User: How can a nanobody grip a site where greasy phenylalanine rings sit among charged side chains and an exposed stretch of backbone? The target is a DUF4332 domain-containing protein from Cyanobacteriota.

Target sequence: MTDDRPMTVEFLQPEEAAQVNAALLSSQEKFLVRVTIYGLRSLRQISEETGLKIEAITPDLVASWIQRDPSIHQQVEVDANFATFFSNLVVSSIQPLRQISEENNTAISELTVEQVIAWYERQAKRRVEQK

Starting nanobody: EVQLVESGGGVVQPGGSLRLSCAASGFISIKYLMYWYRQAAGIERELIASIFDSGSTKYVDSVKGRFTISRDNSENTMYLQMNSLRAEDTGLYYCASYILAPPDDGGLTKYWGQGTLVTVSS

Backbone model:
Amino acid sequence: MTDDRPMTVEFLQPEEAAQVNAALLSSQEKFLVRVTIYGLRSLRQISEETGLKIEAITPDLVASWIQRDPSIHQQVEVDANFATFFSNLVVSSIQPLRQISEENNTAISELTVEQVIAWYERQAKRRVEQK
Amino acid sequence: EVQLVESGGGVVQPGGSLRLSCAASGFISIKYLMYWYRQAAGIERELIASIFDSGSTKYVDSVKGRFTISRDNSENTMYLQMNSLRAEDTGLYYCASYILAPPDDGGLTKYWGQGTLVTVSS
Repeated sequence: MTDDRPMTVEFLQPEEAAQVNAALLSSQEKFLVRVTIYGLRSLRQISEETGLKIEAITPDLVASWIQRDPSIHQQVEVDANFATFFSNLVVSSIQPLRQISEENNTAISELTVEQVIAWYERQAKRRVEQK
Repeated sequence: EVQLVESGGGVVQPGGSLRLSCAASGFISIKYLMYWYRQAAGIERELIASIFDSGSTKYVDSVKGRFTISRDNSENTMYLQMNSLRAEDTGLYYCASYILAPPDDGGLTKYWGQGTLVTVSS
């Protein structure tokens, strides 16, 4: 609260962030990719803890996970409203993850950062070409 | 560079109303979360209201039913309508927002305003 300088939230590992930064995507698309990659780790772990299928995980479960995730807490102060906002985005990433899984014939829990990025790049290319 | 600027503060009698504005300058891709905080003398800055990109809002109990947070269609300006003001509402009011703005690499950055003073004279 005493530091009013702009603070950027980073919740990926440095090598993951570098891969996203190199992608041919807009800032908004890069943000969504970051959320989706975080979802790979968080949703997998929540599924293991609860026994729920990834598709059944709720925003409340993700919000609880985010409050316990030291990778986020160590970088920025996470307030409850940010956790709510971010958890809804993580749950929304399940639909892209399902599509990526189908297109790669690979379980969501087995998807890689590269497969996620490539899918978003293909969606961005398809959108431009449909004009 | 993005800057947030509050306005609309002033002196008002108990029971009165004020409307605060928070305008963003600079190029902005998207504003996601927008907040109002307040800080009375000698007290830590308190989050009092939030609005999500969905339009959903949240308030602390002490302002529920009296304060309304909103954003305009352009999403470049946020408001706090303050009704039924009380002496304990006196303080410096800050806006803050998580924003995607160039030259980011998809990173979400929290920006703060400088504050606008509200004085409720009893």

Reply: It has to combine nonpolar packing with well-placed polar partners. The target's helices present Phe31, Phe82 and Phe85 alongside Lys30, Arg34 and Asn81, while its loops supply Asp79 and the stretch from Pro6 to Glu10. Numbering is sequential along each chain, with no antibody scheme. All structures and binding effects here are computed predictions, not measurements.

User: In the binder's CDR3, Gly107 grazes target Thr8, Val9 and Arg34, while Thr109 lies against Pro6, Met7 and Thr8, hydrogen-bonding to the last. Is G107L+T109K harmful or helpful?

Reply: Helpful, the predictions say, so this mutant becomes the parent for what follows. Leu107 packs against target Thr8, Glu10 and Arg34, and Lys109 touches Pro6 and Thr8 without the hydrogen bond. Elsewhere, binder Lys58 gains a hydrogen bond to target Asn81, and binder Tyr98 to Gln75 and Asp79. Leucine may fill unused space, but neither replacement is tested alone.

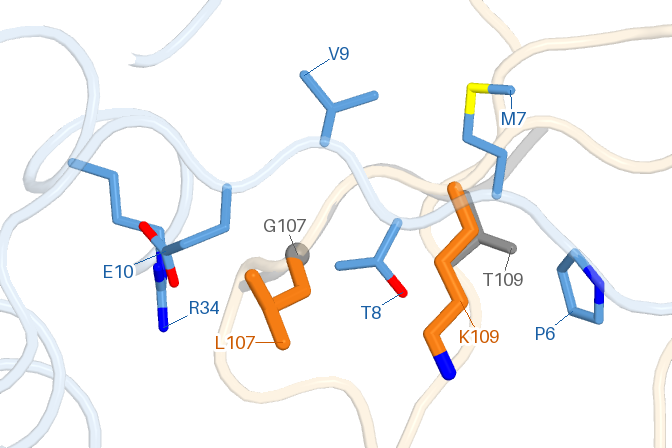
G107L+T109K beside target Pro6 through Glu10 and Arg34, with old side chains gray, new ones orange and target residues blue. These views use one predicted model apiece and draw its polar contacts as dashes; some don't hold up in repeat predictions, and the text doesn't count them.

User: Binder Leu108 pairs its backbone with target Val9 and leans on Phe31. What verdict would you give L108M?

Reply: Unfavourable; predicted binding goes down. Methionine keeps those contacts and adds packing with target Val9, Phe82 and Phe85, but the new hydrogen bonds from binder Lys58 and Tyr98 disappear. Its longer reach may unsettle the polar contacts nearby.

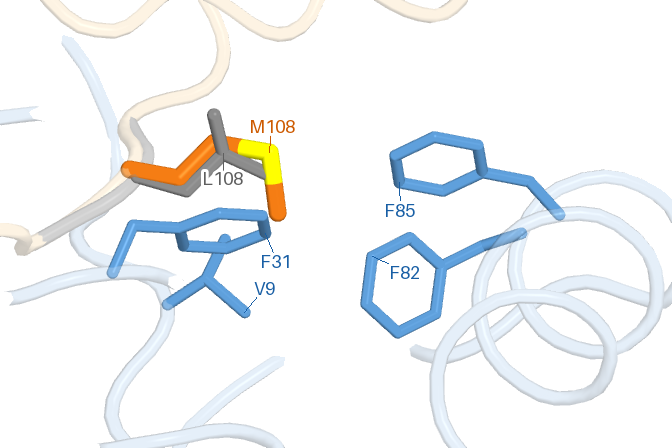
L108M among target Val9, Phe31, Phe82 and Phe85.

User: Binder Phe52 rests on target Asn81, and binder Tyr111 on Pro6. Would binding be better or worse after F52H+Y111F?

Reply: Far worse, as modelled. His52 touches target Phe85 instead, Phe111 stays on Pro6, and binder Lys58 and Tyr98 again lose their hydrogen bonds. The smaller, more polar histidine might cover this patch poorly, though the missing tyrosine hydroxyl could also matter.

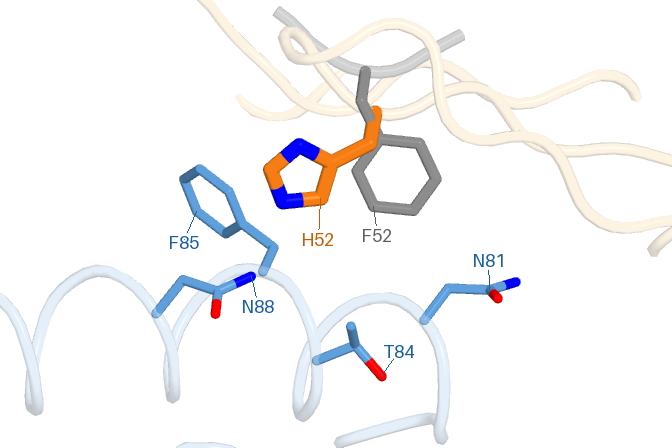
F52H near target Asn81, Thr84, Phe85 and Asn88.

User: Back to binder Leu108, against target Val9 and Phe31. Does L108I help or harm?

Reply: It is predicted to harm. Isoleucine retains the backbone bond and contacts target Val9, Phe31 and Phe85, yet binder Tyr98 lets go of Gln75 and Asp79. As with methionine, touching more residues brings no benefit, suggesting that leucine's shape matters.

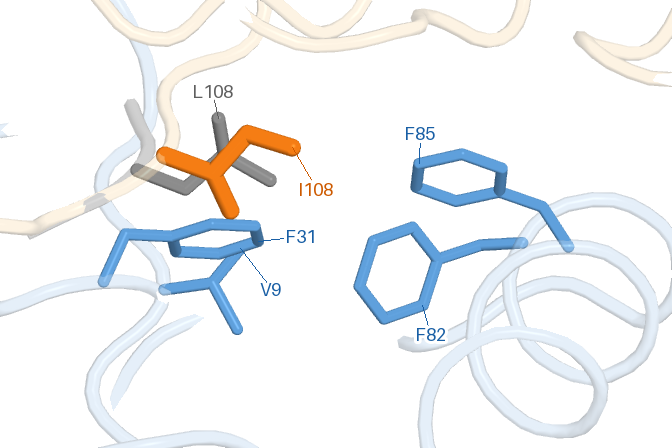
L108I with target Val9, Phe31, Phe82 and Phe85.

User: Binder Ser50 hydrogen-bonds to target Asn81, and binder Gly106 skims Ser27, Lys30, Phe31 and Arg34. What is the verdict on S50R+G106A?

Reply: Strongly unfavourable; expected binding falls sharply. The mutant cannot be placed reliably on the target, so there are no new contacts to interpret. Both replacements enlarge small residues, and crowding at either is plausible.

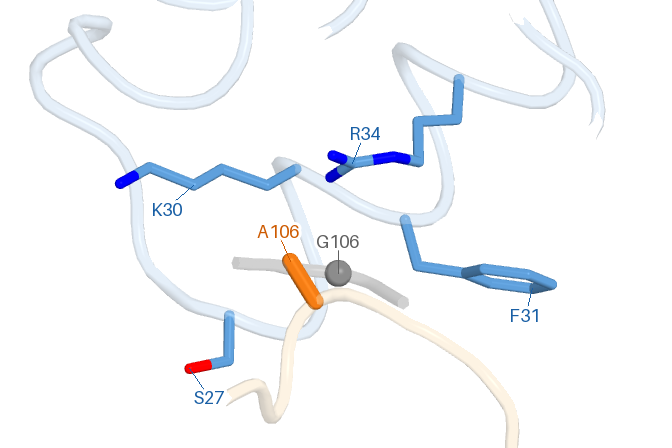
G106A beside target Ser27, Lys30, Phe31 and Arg34.

User: Binder Asp104 hydrogen-bonds to target Ser27, and binder Tyr111 covers Pro6. Better or worse after D104T+Y111V?

Reply: Worse, by prediction. Thr104 only brushes target Ser27, and Val111 finds no lasting partner. Losing either the hydrogen bond or the aromatic ring against proline could account for it.

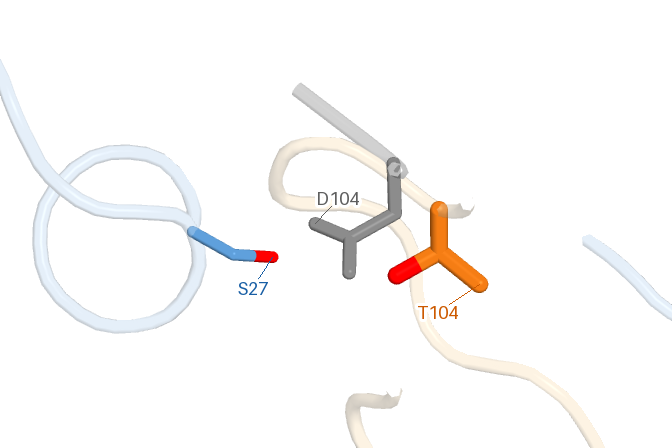
D104T next to target Ser27.

User: Binder Asp105 touches target Asn21, forms a salt bridge with Lys30 and has a backbone hydrogen bond to Arg34. Is D105N harmful or helpful?

Reply: Helpful, in the prediction, and this mutant is the new parent. Asn105 keeps the contacts with target Asn21 and Arg34 and trades the salt bridge for a hydrogen bond to Lys30. A neutral amide of similar shape may preserve the fit while costing less to pull out of water.

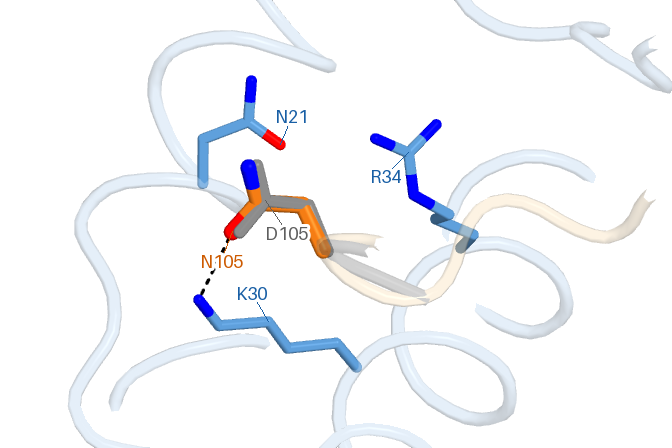
D105N among target Asn21, Lys30 and Arg34.

User: Binder Asn105 now holds those contacts, while binder Tyr35 hydrogen-bonds to target Asp79 and rests on Asn81. How would you judge Y35F+N105S?

Reply: Very unfavourable; computed binding drops a long way. Phe35 still meets target Asn81 but has no hydroxyl for Asp79, and Ser105 hardly reaches its neighbours. Polar contacts vanish at both positions, so either could contribute.

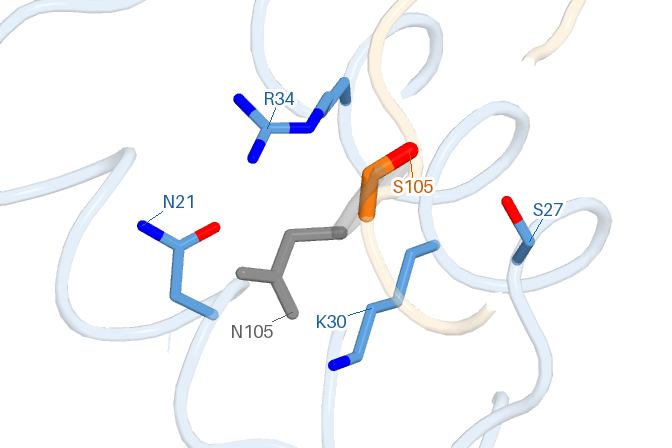
N105S with target Asn21, Ser27, Lys30 and Arg34.

User: Binder Ser29 grazes target Ser27 and Gln28. Binder Lys110 pairs backbones with Met7 and forms a salt bridge with Asp79. Would S29D+K110L bind better or worse?

Reply: Much worse, the modelling suggests. Asp29 only skims target Gln28. Leu110 keeps the backbone bond and packs against Met7, but target Asp79 loses both the salt bridge and its hydrogen bond from binder Tyr98. Leaving that carboxylate with fewer partners is probably part of the cost.

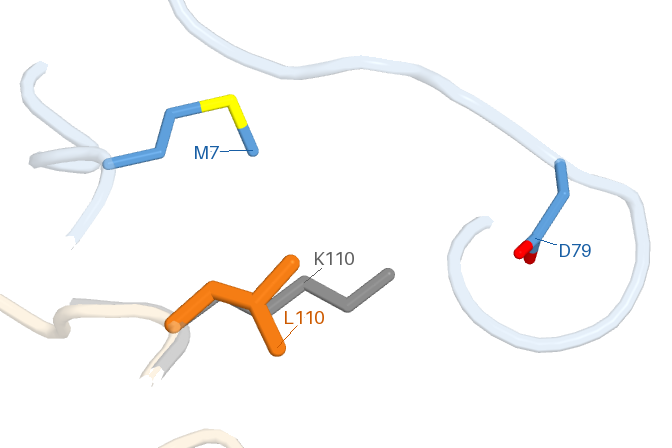
K110L beside target Met7 and Asp79.

User: With the parent's Lys110 still engaging target Met7 and Asp79, is K110L alone harmful or helpful?

Reply: Harmful, as predicted, though less so than the pair. The backbone bond survives while the salt bridge goes, as do hydrogen bonds from binder Lys58 and Tyr98. This supports a positive charge here and suggests that S29D adds its own penalty, which its sparse contacts don't explain.

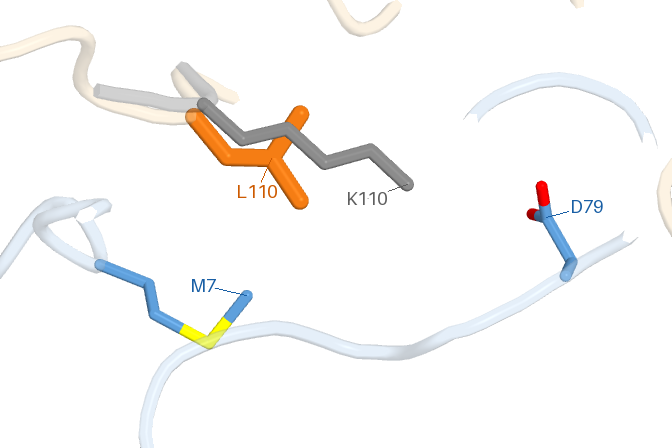
K110L with target Met7 and Asp79.

User: Binder Asp53 lightly touches target Phe85, and binder Leu108 sits against Val9 and Phe31. What verdict does D53I+L108M get?

Reply: Highly unfavourable; modelled binding is far lower. Ile53 makes no stable contact. Met108 again spreads across the target's phenylalanines, while binder Lys58, Tyr98 and Lys110 lose polar links to Asn81 or Asp79. That echoes L108M in the earlier parent, although D53I may deepen the loss.

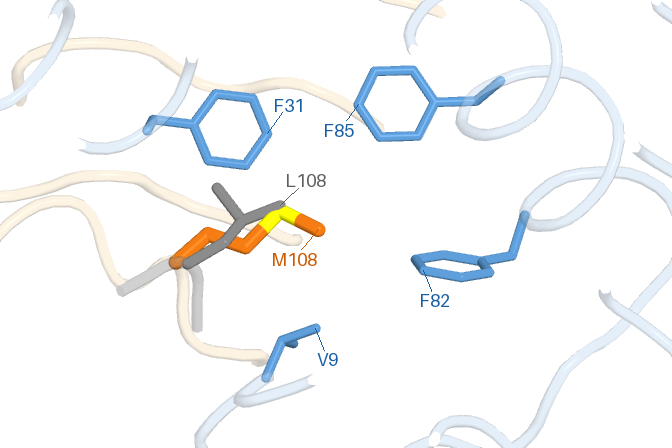
L108M against target Val9, Phe31, Phe82 and Phe85.

User: Binder Ile30 just reaches target Gln28, and binder Ala101 has no regular partner. Better or worse after I30V+A101L?

Reply: Worse, as computed. Val30 settles against target Gln28 and Leu101 makes a backbone hydrogen bond to Ser27. However, binder Asp104 loses Ser27, and binder Tyr98 and Lys110 lose their bonds to Asp79. The new contacts seem not to repay those losses.

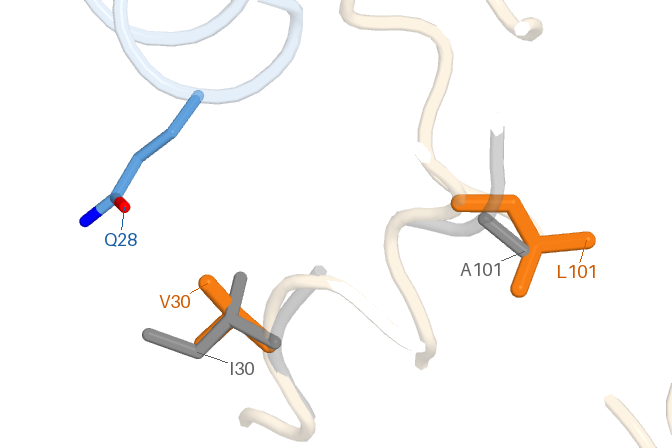
I30V+A101L with target Gln28.

User: Binder Tyr32 lies on target Phe31 and Phe85, and binder Asn105 meets Asn21, Lys30 and Arg34. Does Y32E+N105Y harm or help?

Reply: It is expected to harm greatly. Glu32 retains target Phe85 but loses Phe31, and Tyr105 makes only glancing contact. A charge beside aromatic rings is probably costly, and tyrosine may be too bulky for the asparagine's place.

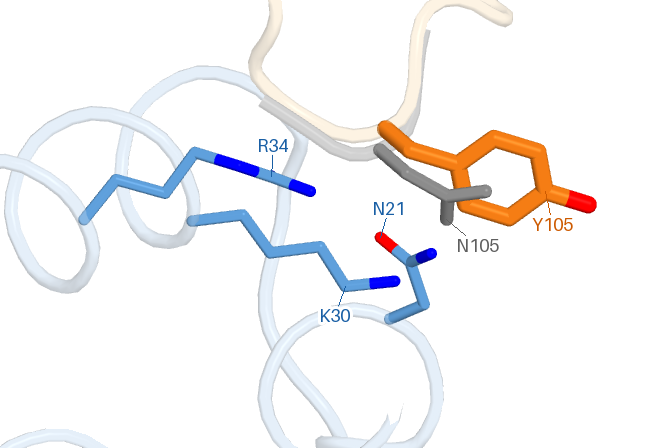
N105Y near target Asn21, Lys30 and Arg34.

User: Binder Ser29 brushes target Ser27 and Gln28, while binder Leu100 presses on Phe31. Your verdict on S29T+L100F?

Reply: Very unfavourable; predicted binding falls steeply. Thr29 has no persistent contact, while Phe100 reaches target Ser27, Gln28 and Phe31. Binder Lys58 loses its bond to Asn81, and binder Lys109 its packing on Thr8. The ring might nudge the binder out of position, but the contacts don't clearly explain so large a drop.

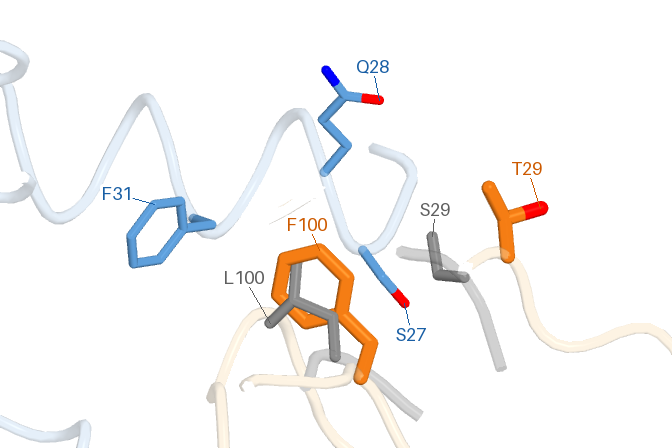
S29T+L100F with target Ser27, Gln28 and Phe31.

User: Binder Leu33 nestles against target Asn81, Phe82 and Phe85, and binder Leu108 meets Val9 and Phe31. Would L33Y+L108G bind better or worse?

Reply: Far worse, by prediction, with no trustworthy bound arrangement. Tyrosine could overfill one hydrophobic spot while glycine empties another, but their effects can't be separated.

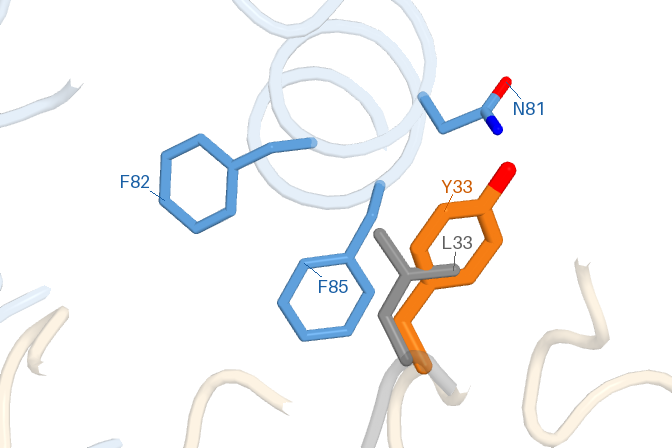
L33Y, overlaid on the parent's pose, beside target Asn81, Phe82 and Phe85.

User: Binder Gly106 sits lightly against target Ser27, Lys30, Phe31 and Arg34. Is G106M harmful or helpful?

Reply: Severely harmful, as modelled, and again no dependable complex emerges. This replacement stands alone, and the mutant containing G106A fares similarly. The loop may need glycine's backbone freedom, or there may be no room for a side chain.

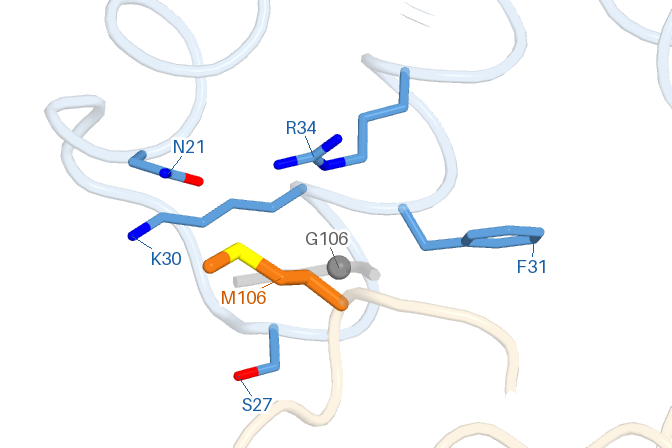
G106M among target Asn21, Ser27, Lys30, Phe31 and Arg34.

User: Which design is best overall?

Reply: The parent carrying D105N+G107L+T109K. It is predicted to bind far better than the starting nanobody, and its interface is modelled with confidence.

Final sequence: EVQLVESGGGVVQPGGSLRLSCAASGFISIKYLMYWYRQAAGIERELIASIFDSGSTKYVDSVKGRFTISRDNSENTMYLQMNSLRAEDTGLYYCASYILAPPDNGLLKKYWGQGTLVTVSS

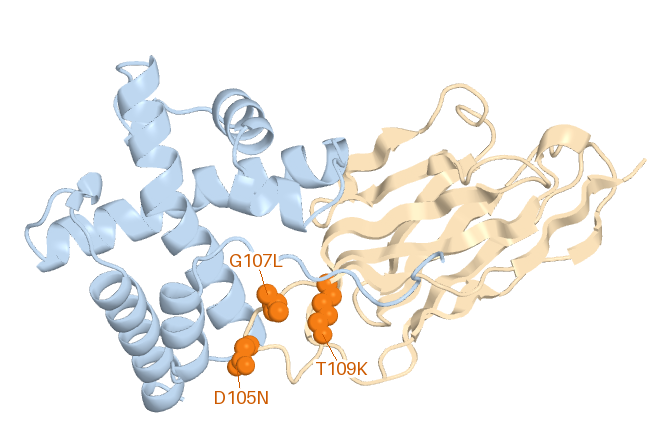
The whole final complex, with the target pale blue, the binder pale orange and the side chains of D105N+G107L+T109K as orange spheres.

User: What does this target want from a binder?

Reply: The predictions favour aromatic or nonpolar cover for the target's phenylalanines, supplied by binder Tyr32, Leu33, Tyr98, Leu100 and Leu108. They also favour polar partners around that core: binder Tyr35, Tyr98 and a positive Lys110 for target Asp79, binder Ser50 and Lys58 for Asn81, and binder Asp104 for Ser27. Binder Phe52 adds a ring against Asn81.

In CDR3, they prefer a neutral amide at 105 and glycine at 106, with Leu107 and Lys109 supported as a pair. The backbones of binder residues 108 and 110 pair with target Val9 and Met7, while binder Tyr111 covers Pro6.

They argue against enlarging binder Gly106, reshaping Leu108 or removing the charge of Lys110. Most other preferences are less certain because they rest on contacts or paired replacements. Avoid extra packing that comes at the expense of the polar bonds to target Asp79 and Asn81, since that trade repeatedly accompanies weaker predicted binding.